User: How can a binder cover a surface where greasy leucines lie among charged side chains and exposed backbone? My target is a response regulatory domain-containing protein, and the binder is a 90-residue helical miniprotein.

Target: MSTHLRILIAEDEDKIAESYRIVLKSSGHEVKITKDGQSCVDAYMEELKRIRQERKPANYSKDQQVYTPFDVVLMDYRMPVMDGMEAARRILTAVPGQRIVFASAYLKETLLDSLRHLNRIIELISKPFSLDQLVAVVEDEHLYNQLQKLNVDC

Starting binder: MSELEKLRFRRLATMVKLRAGQLAFHAKEKFPGKAKEIKKASKKFEKDVEKLEEDGLKTGDEKKYFKKIDKAFKKYLKTVKKLEKEVKKQ

A model of the two together, with the target as the first chain:
Amino acid sequence: MSTHLRILIAEDEDKIAESYRIVLKSSGHEVKITKDGQSCVDAYMEELKRIRQERKPANYSKDQQVYTPFDVVLMDYRMPVMDGMEAARRILTAVPGQRIVFASAYLKETLLDSLRHLNRIIELISKPFSLDQLVAVVEDEHLYNQLQKLNVDC
Amino acid sequence: MSELEKLRFRRLATMVKLRAGQLAFHAKEKFPGKAKEIKKASKKFEKDVEKLEEDGLKTGDEKKYFKKIDKAFKKYLKTVKKLEKEVKKQ
């Protein structure tokens, strides 16, 4: 069984973005790279509009839930133009269940304090990380889904 | 346990502590008269999670670890809900 994920990446350093693209594509995933928070939001909203136009909701019959334009959005916390926090806020306002993974060298109090304002489940991966770790985190949708179920019971 | 498996344990702990902090932040905004008690509950939950993470990393039993995290988080939510109800009761 092959895993196929549609992945949106916001990463401003070209070499880093290229290494992510190579490893994730070689693992069987679709990857779209953007270089800042605004470009990431624009790409996200464009894809959201596209899938809503293609999938008419007239026959919401069975397995239909909230559509997400991408299976996961991987964001660098520090980006030019618009930081990852503001980008995540805009995406999560439009699609509250979108899975977002922040990649940051700034772990601990500073980042966690900022993320508290989002009021949504957010995943983190600490820089530096290996490319094997990146693939493992991206492919692990089950951890995110399990935490979503926790919040439903409140 | 592999490094990737350890990473999964650490990520769960981080994610639930972050979520609890988010909930505490918004609950304190809605019920400022209980802010101290909400902060205390949040800090206790974080310590409980850190202990559960330590224990989980020793045993490697992910299923048991997640169940214990779930139980602790639900207890935290009940504590916050009780505090909110006390404010509304007047």

Expert: It must bury the nonpolar patches while giving partners to polar groups that lose water. The structures and binding effects discussed here, however plausible, are computed rather than measured.

User: Binder Leu4 touches target Gln133 and Ala136, Arg11 pairs with Glu123 and Asp140, and Met15 meets Glu123 and Leu147. If we make Leu4 to Tyr, Arg11 to Lys and Met15 to Val, do we lose affinity?

Expert: Yes, predicted affinity falls. Tyr4 hydrogen-bonds to target Asp140, but Lys11 pairs only with Glu123. Arginine's broader charged group may span both acids better.

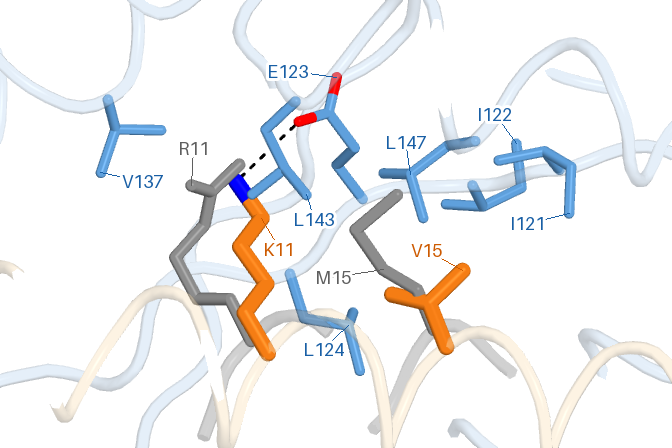
Arg11 to Lys and Met15 to Val near target Glu123 and Leu147, with old side chains gray, new ones orange and target residues blue. Dashes in these pictures mark polar contacts in a single prediction; the discussion ignores those that don't recur across predictions.

User: Binder Arg8 also pairs with target Asp140. Does Arg8 to Lys, with Leu4 to Met, reduce affinity?

Expert: Yes, the model has it weakening. Met4 adds contact with target Asp132, but Lys8 loses the salt bridge, which is the likelier cause.

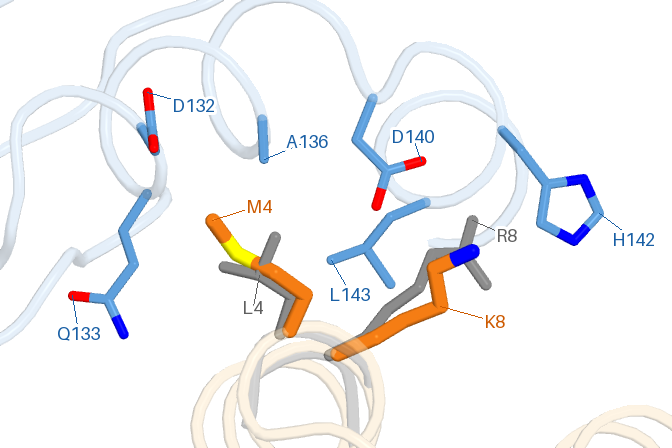
Leu4 to Met and Arg8 to Lys near target Asp132 and Asp140.

User: Binder Leu12 rests on target Leu143, while Val16 has no steady partner. What would you anticipate from Leu12 to Phe and Val16 to Asp?

Expert: A decline in predicted binding. Phe12 still meets target Leu143, and Asp16 lies against Leu150, probably a poor setting for a charge.

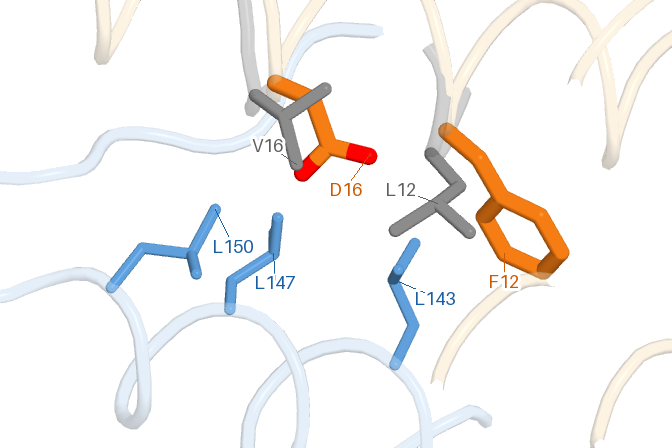
Leu12 to Phe and Val16 to Asp near target Leu143 and Leu150.

User: Binder Gly21 grazes target Arg116, and His26 touches Asn119. If we make Gly21 to Ser and His26 to Arg, do we lose affinity?

Expert: No, computed affinity is about the same. Ser21 hydrogen-bonds to target Arg116, perhaps merely replacing water, and Arg26 stays against Asn119. The starting binder remains the parent sequence.

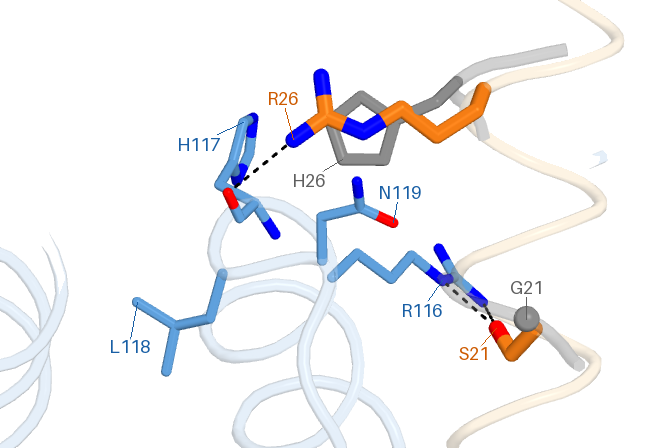
His26 to Arg and Gly21 to Ser near target Arg116 and Asn119.

User: Binder Leu18 sits against target Leu112 and Leu115, and Gln22 hydrogen-bonds to the backbone of Leu115 and Arg120. Do Leu18 to Arg and Gln22 to Ser reduce affinity?

Expert: Yes, the predicted drop is large. Arg18 leaves those leucines for target Leu124, and Ser22 bonds to the Arg116 backbone instead. A charge in a greasy patch and a shorter reach may both hurt.

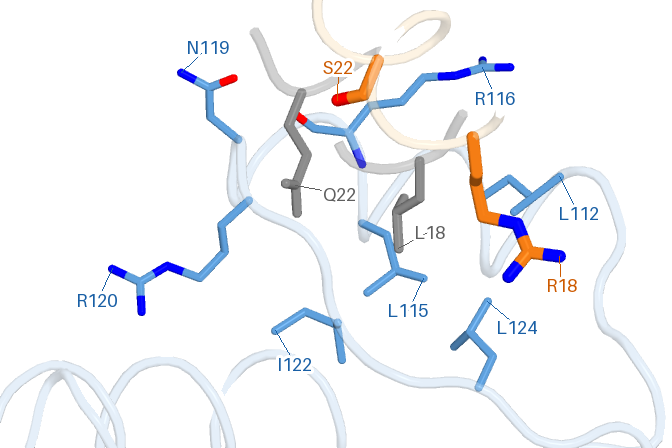
Gln22 to Ser and Leu18 to Arg near target Leu112, Leu115 and Arg116.

User: What about Leu4 to Lys, Arg8 to His and Arg11 to Asp, where the binder meets target Ala136, Asp140 and Glu123?

Expert: A steep decline is predicted. No reliable bound arrangement emerges, so contacts cannot explain it, though the target's acids would plausibly repel Asp11.

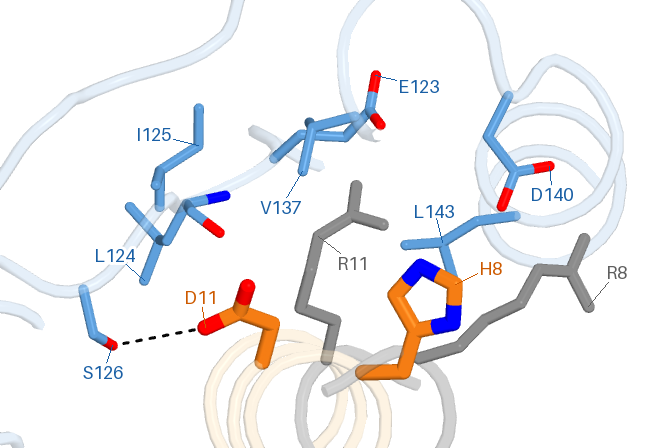
Arg11 to Asp and Arg8 to His with target Glu123 and Asp140.

User: Binder Lys17 lacks a steady contact, and Phe25 leans on target His117. If we make Lys17 to Gln and Phe25 to Tyr, do we lose affinity?

Expert: No, we gain predicted affinity, and this variant becomes the parent sequence. Gln17 hydrogen-bonds to target Lys108, while Tyr25 bonds to His117 and also touches Arg116. Either the added hydroxyl or the removal of a positive charge near Lys108 could help.

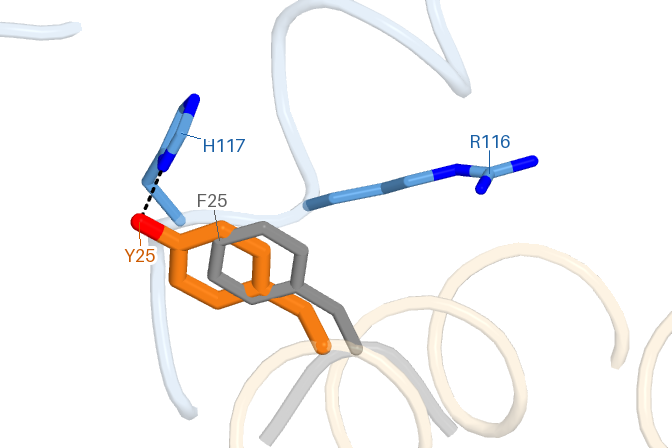
Phe25 to Tyr beside target Arg116 and His117.

User: Binder Leu18 now touches target Ile122 as well as its leucines. Does Leu18 to Ile, with His26 to Arg beside target Asn119, reduce affinity?

Expert: No, modelled affinity is essentially unchanged, and the parent sequence stays. Ile18 keeps target Leu112 and Leu115, and Arg26 keeps Asn119. Similar packing apparently suffices, although binder Tyr25 loses its hydrogen bond.

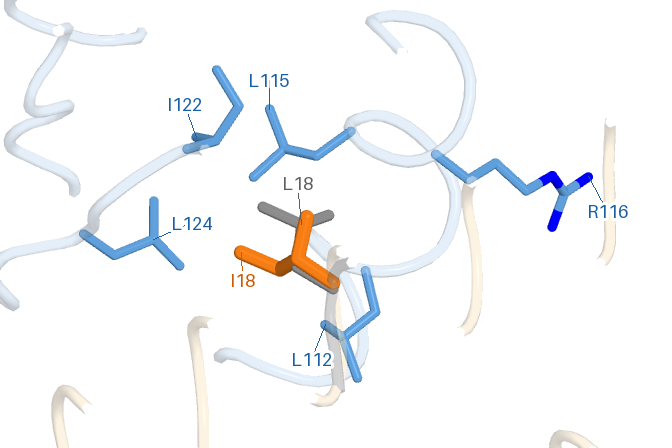
Leu18 to Ile near target Leu112, Leu115 and Ile122.

User: Binder Gln22 now bonds to the target backbone at Leu118 and Arg120, and Arg8 still holds Asp140. What would you expect from Arg8 to Asn and Gln22 to Asp?

Expert: Much weaker predicted binding. Asn8 forms no salt bridge, and Asp22 bonds to the backbone of target Asn119 instead. Both side chains may be too short, and both mutations make the binder more negative.

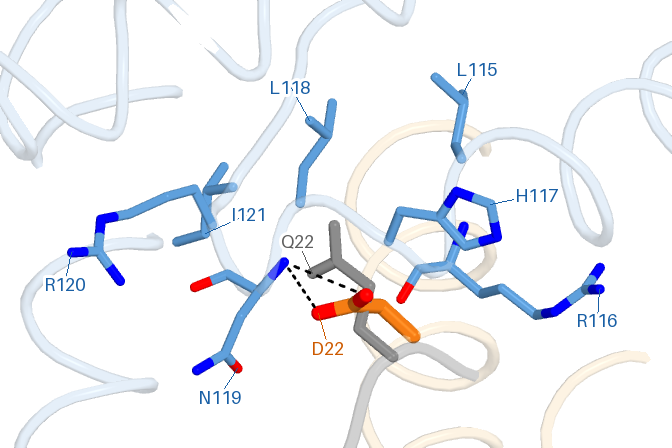
Gln22 to Asp near target Leu118, Asn119 and Arg120.

User: Binder Leu77 touches target Cys154, and Arg11 spans the acids. If we make Arg11 to Lys and Leu77 to Gln, do we lose affinity?

Expert: Yes, computed affinity falls. Lys11 again misses target Asp140, and Gln77 only brushes Val152. Either lost contact could be responsible.

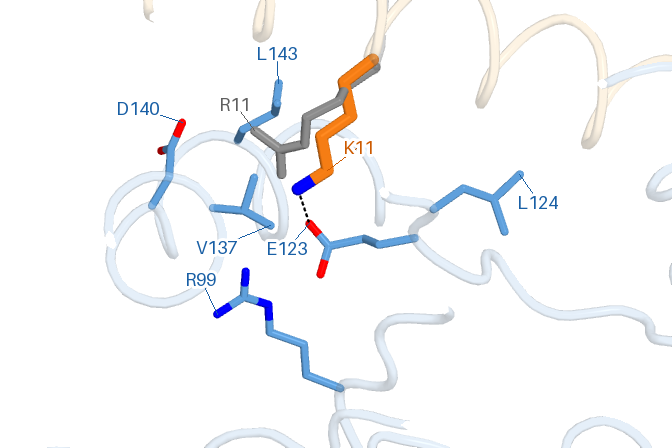
Arg11 to Lys near target Glu123 and Asp140.

User: Binder Ala13 has no steady partner, Gly21 skims target Arg116, and Leu23 meets Cys154. Do Ala13 to Trp, Gly21 to Trp and Leu23 to Ser reduce affinity?

Expert: Yes, sharply, in the prediction. Trp13 finds no partner, Trp21 presses against target Leu112 and Arg116, and Ser23 nearly leaves Cys154. Binder Gln17 loses its bond to target Lys108, so the added bulk may disturb its neighbors.

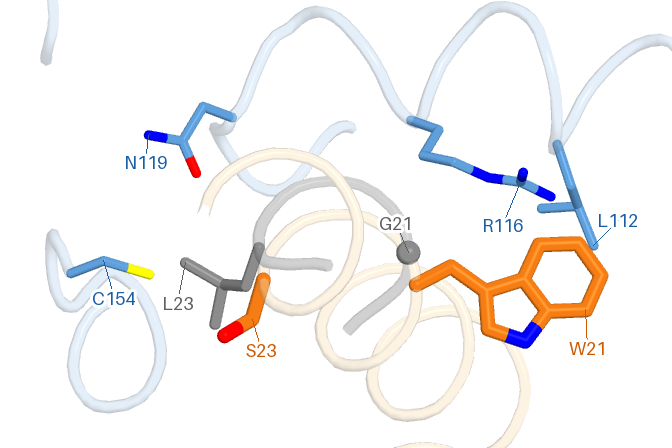
Gly21 to Trp and Leu23 to Ser with target Leu112, Arg116 and Cys154.

User: Binder Gly21 and Asp70 hardly reach target Arg116 and Leu150, respectively, and Val87 makes no lasting contact. What would you anticipate from Gly21 to Ala, Asp70 to Met and Val87 to Ala?

Expert: An improvement in predicted binding, so the parent sequence takes all three mutations. Met70 lies against target Gln146 and Leu147, while neither alanine adds contact. Replacing a charge beside leucines with a nonpolar chain probably helps, though no variant isolates it.

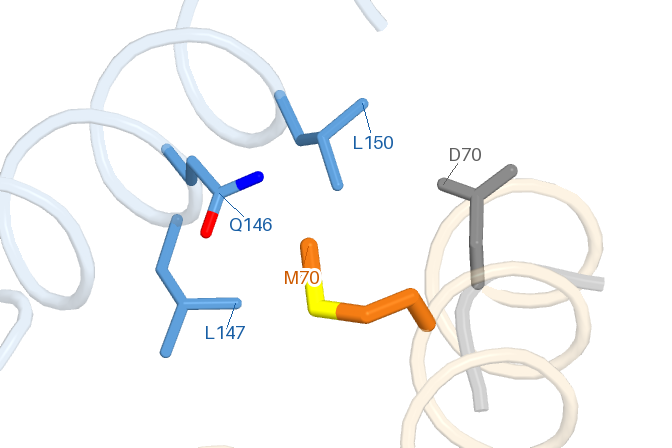
Asp70 to Met near target Gln146, Leu147 and Leu150.

User: Binder Leu7 touches target Gln133 and Val137, Leu12 covers Leu143 and Leu147, and Lys81 bonds to the Cys154 backbone. If we make Leu7 to Tyr, Leu12 to Met and Lys81 to Leu, do we lose affinity?

Expert: Yes, modelled affinity falls steeply. Tyr7 reaches target Ile125, Ser126 and Phe129, but Met12 loses Leu147 and Leu81 loses Cys154. Binder Arg11 also parts from target Asp140, and these losses seem to outweigh the gains.

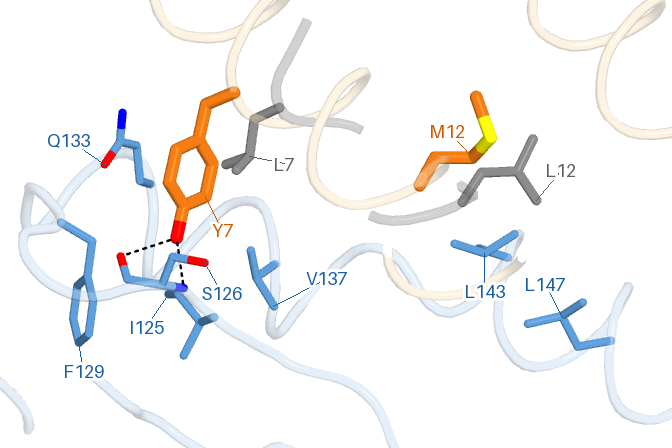
Leu7 to Tyr and Leu12 to Met near target Phe129, Leu143 and Leu147.

User: Binder Leu77 now meets target Leu150 and Cys154. Does Leu77 to Phe, with Leu7 to Met beside target Gln133 and Val137, reduce affinity?

Expert: Yes, it is predicted to. Met7 keeps its partners, but Phe77 loses target Leu150, suggesting that the ring fits less well.

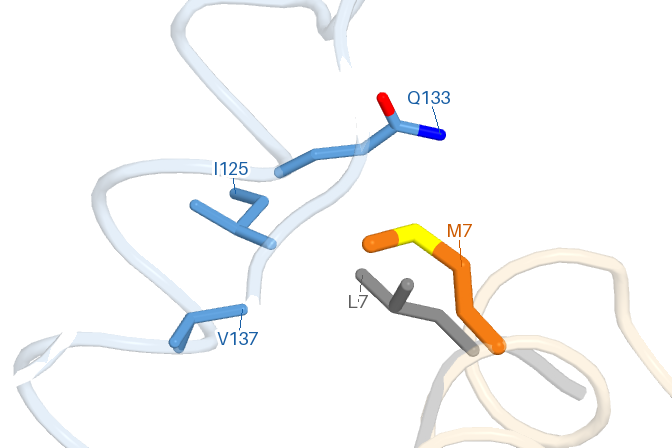
Leu7 to Met near target Gln133 and Val137.

User: Binder Arg8 and Arg11 hold the target's acids and, like Phe66, touch its Leu143. What would you expect from Arg8 to Asn, Arg11 to Tyr and Phe66 to Ser?

Expert: A large decline in computed binding. Asn8 and Ser66 lose steady contact. Tyr11 packs broadly and hydrogen-bonds to target Glu123, which probably cannot replace the salt bridges.

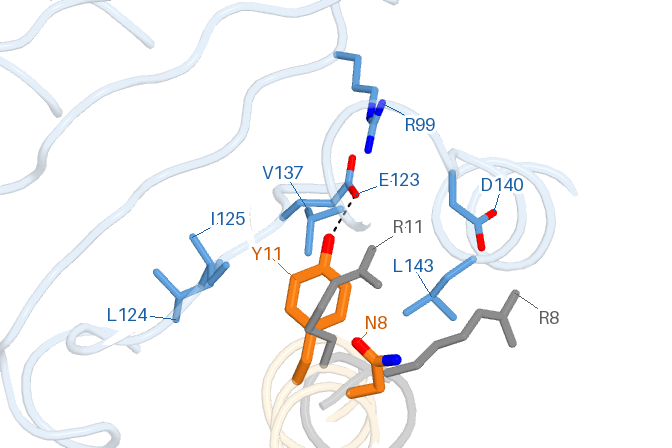
Arg11 to Tyr and Arg8 to Asn near target Glu123 and Asp140.

User: Binder Arg19 bonds to target Asn119 and Asn151, Gln22 to the loop backbone, and Arg8 to Asp140. If we make Arg8 to Ala, Arg19 to Tyr and Gln22 to Trp, do we lose affinity?

Expert: Yes, predicted affinity plunges. The model cannot place this variant with confidence, so lost polar bonds and crowding are only possible explanations.

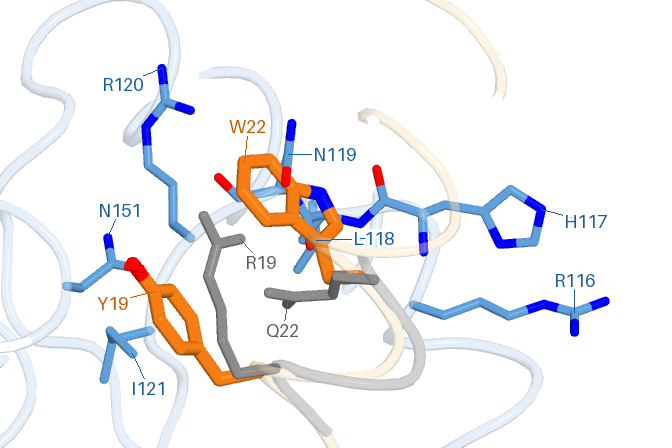
Gln22 to Trp and Arg19 to Tyr, laid onto the parent sequence's pose, near target Asn119, Arg120 and Asn151.

User: Which design comes out best, and what does this target want?

Expert: The best carries Lys17 to Gln, Gly21 to Ala, Phe25 to Tyr, Asp70 to Met and Val87 to Ala. It is predicted to bind far better than the starting binder, with a confidently modelled interface.

Final binder: MSELEKLRFRRLATMVQLRAAQLAYHAKEKFPGKAKEIKKASKKFEKDVEKLEEDGLKTGDEKKYFKKIMKAFKKYLKTVKKLEKEAKKQ

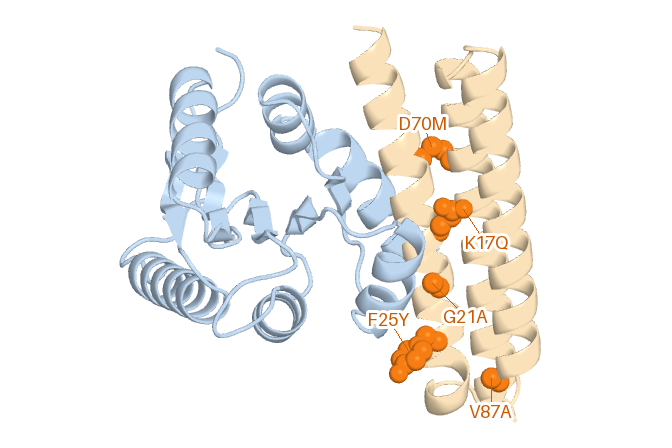
The final complex, with the target pale blue, the binder pale orange and side chains that differ from the start as orange spheres.

The predictions favor arginines at binder positions 8 and 11, facing target Asp140 and Glu123, and Gln22 reaching the target's loop backbone. Every variant replacing one of these fares worse, though always alongside other mutations.

They also favor nonpolar side chains over the target's leucines: binder Leu12, Met15, Val16, Met70 and Leu77, with leucine or isoleucine at 18. Nearby, Gln17, Arg19 and Tyr25 offer hydrogen bonds to target Lys108, Asn119 and His117, respectively.

The predicted losses argue against shortening the arginines, even to lysine, placing charges against the leucine patches, or putting a bulky residue at binder position 21.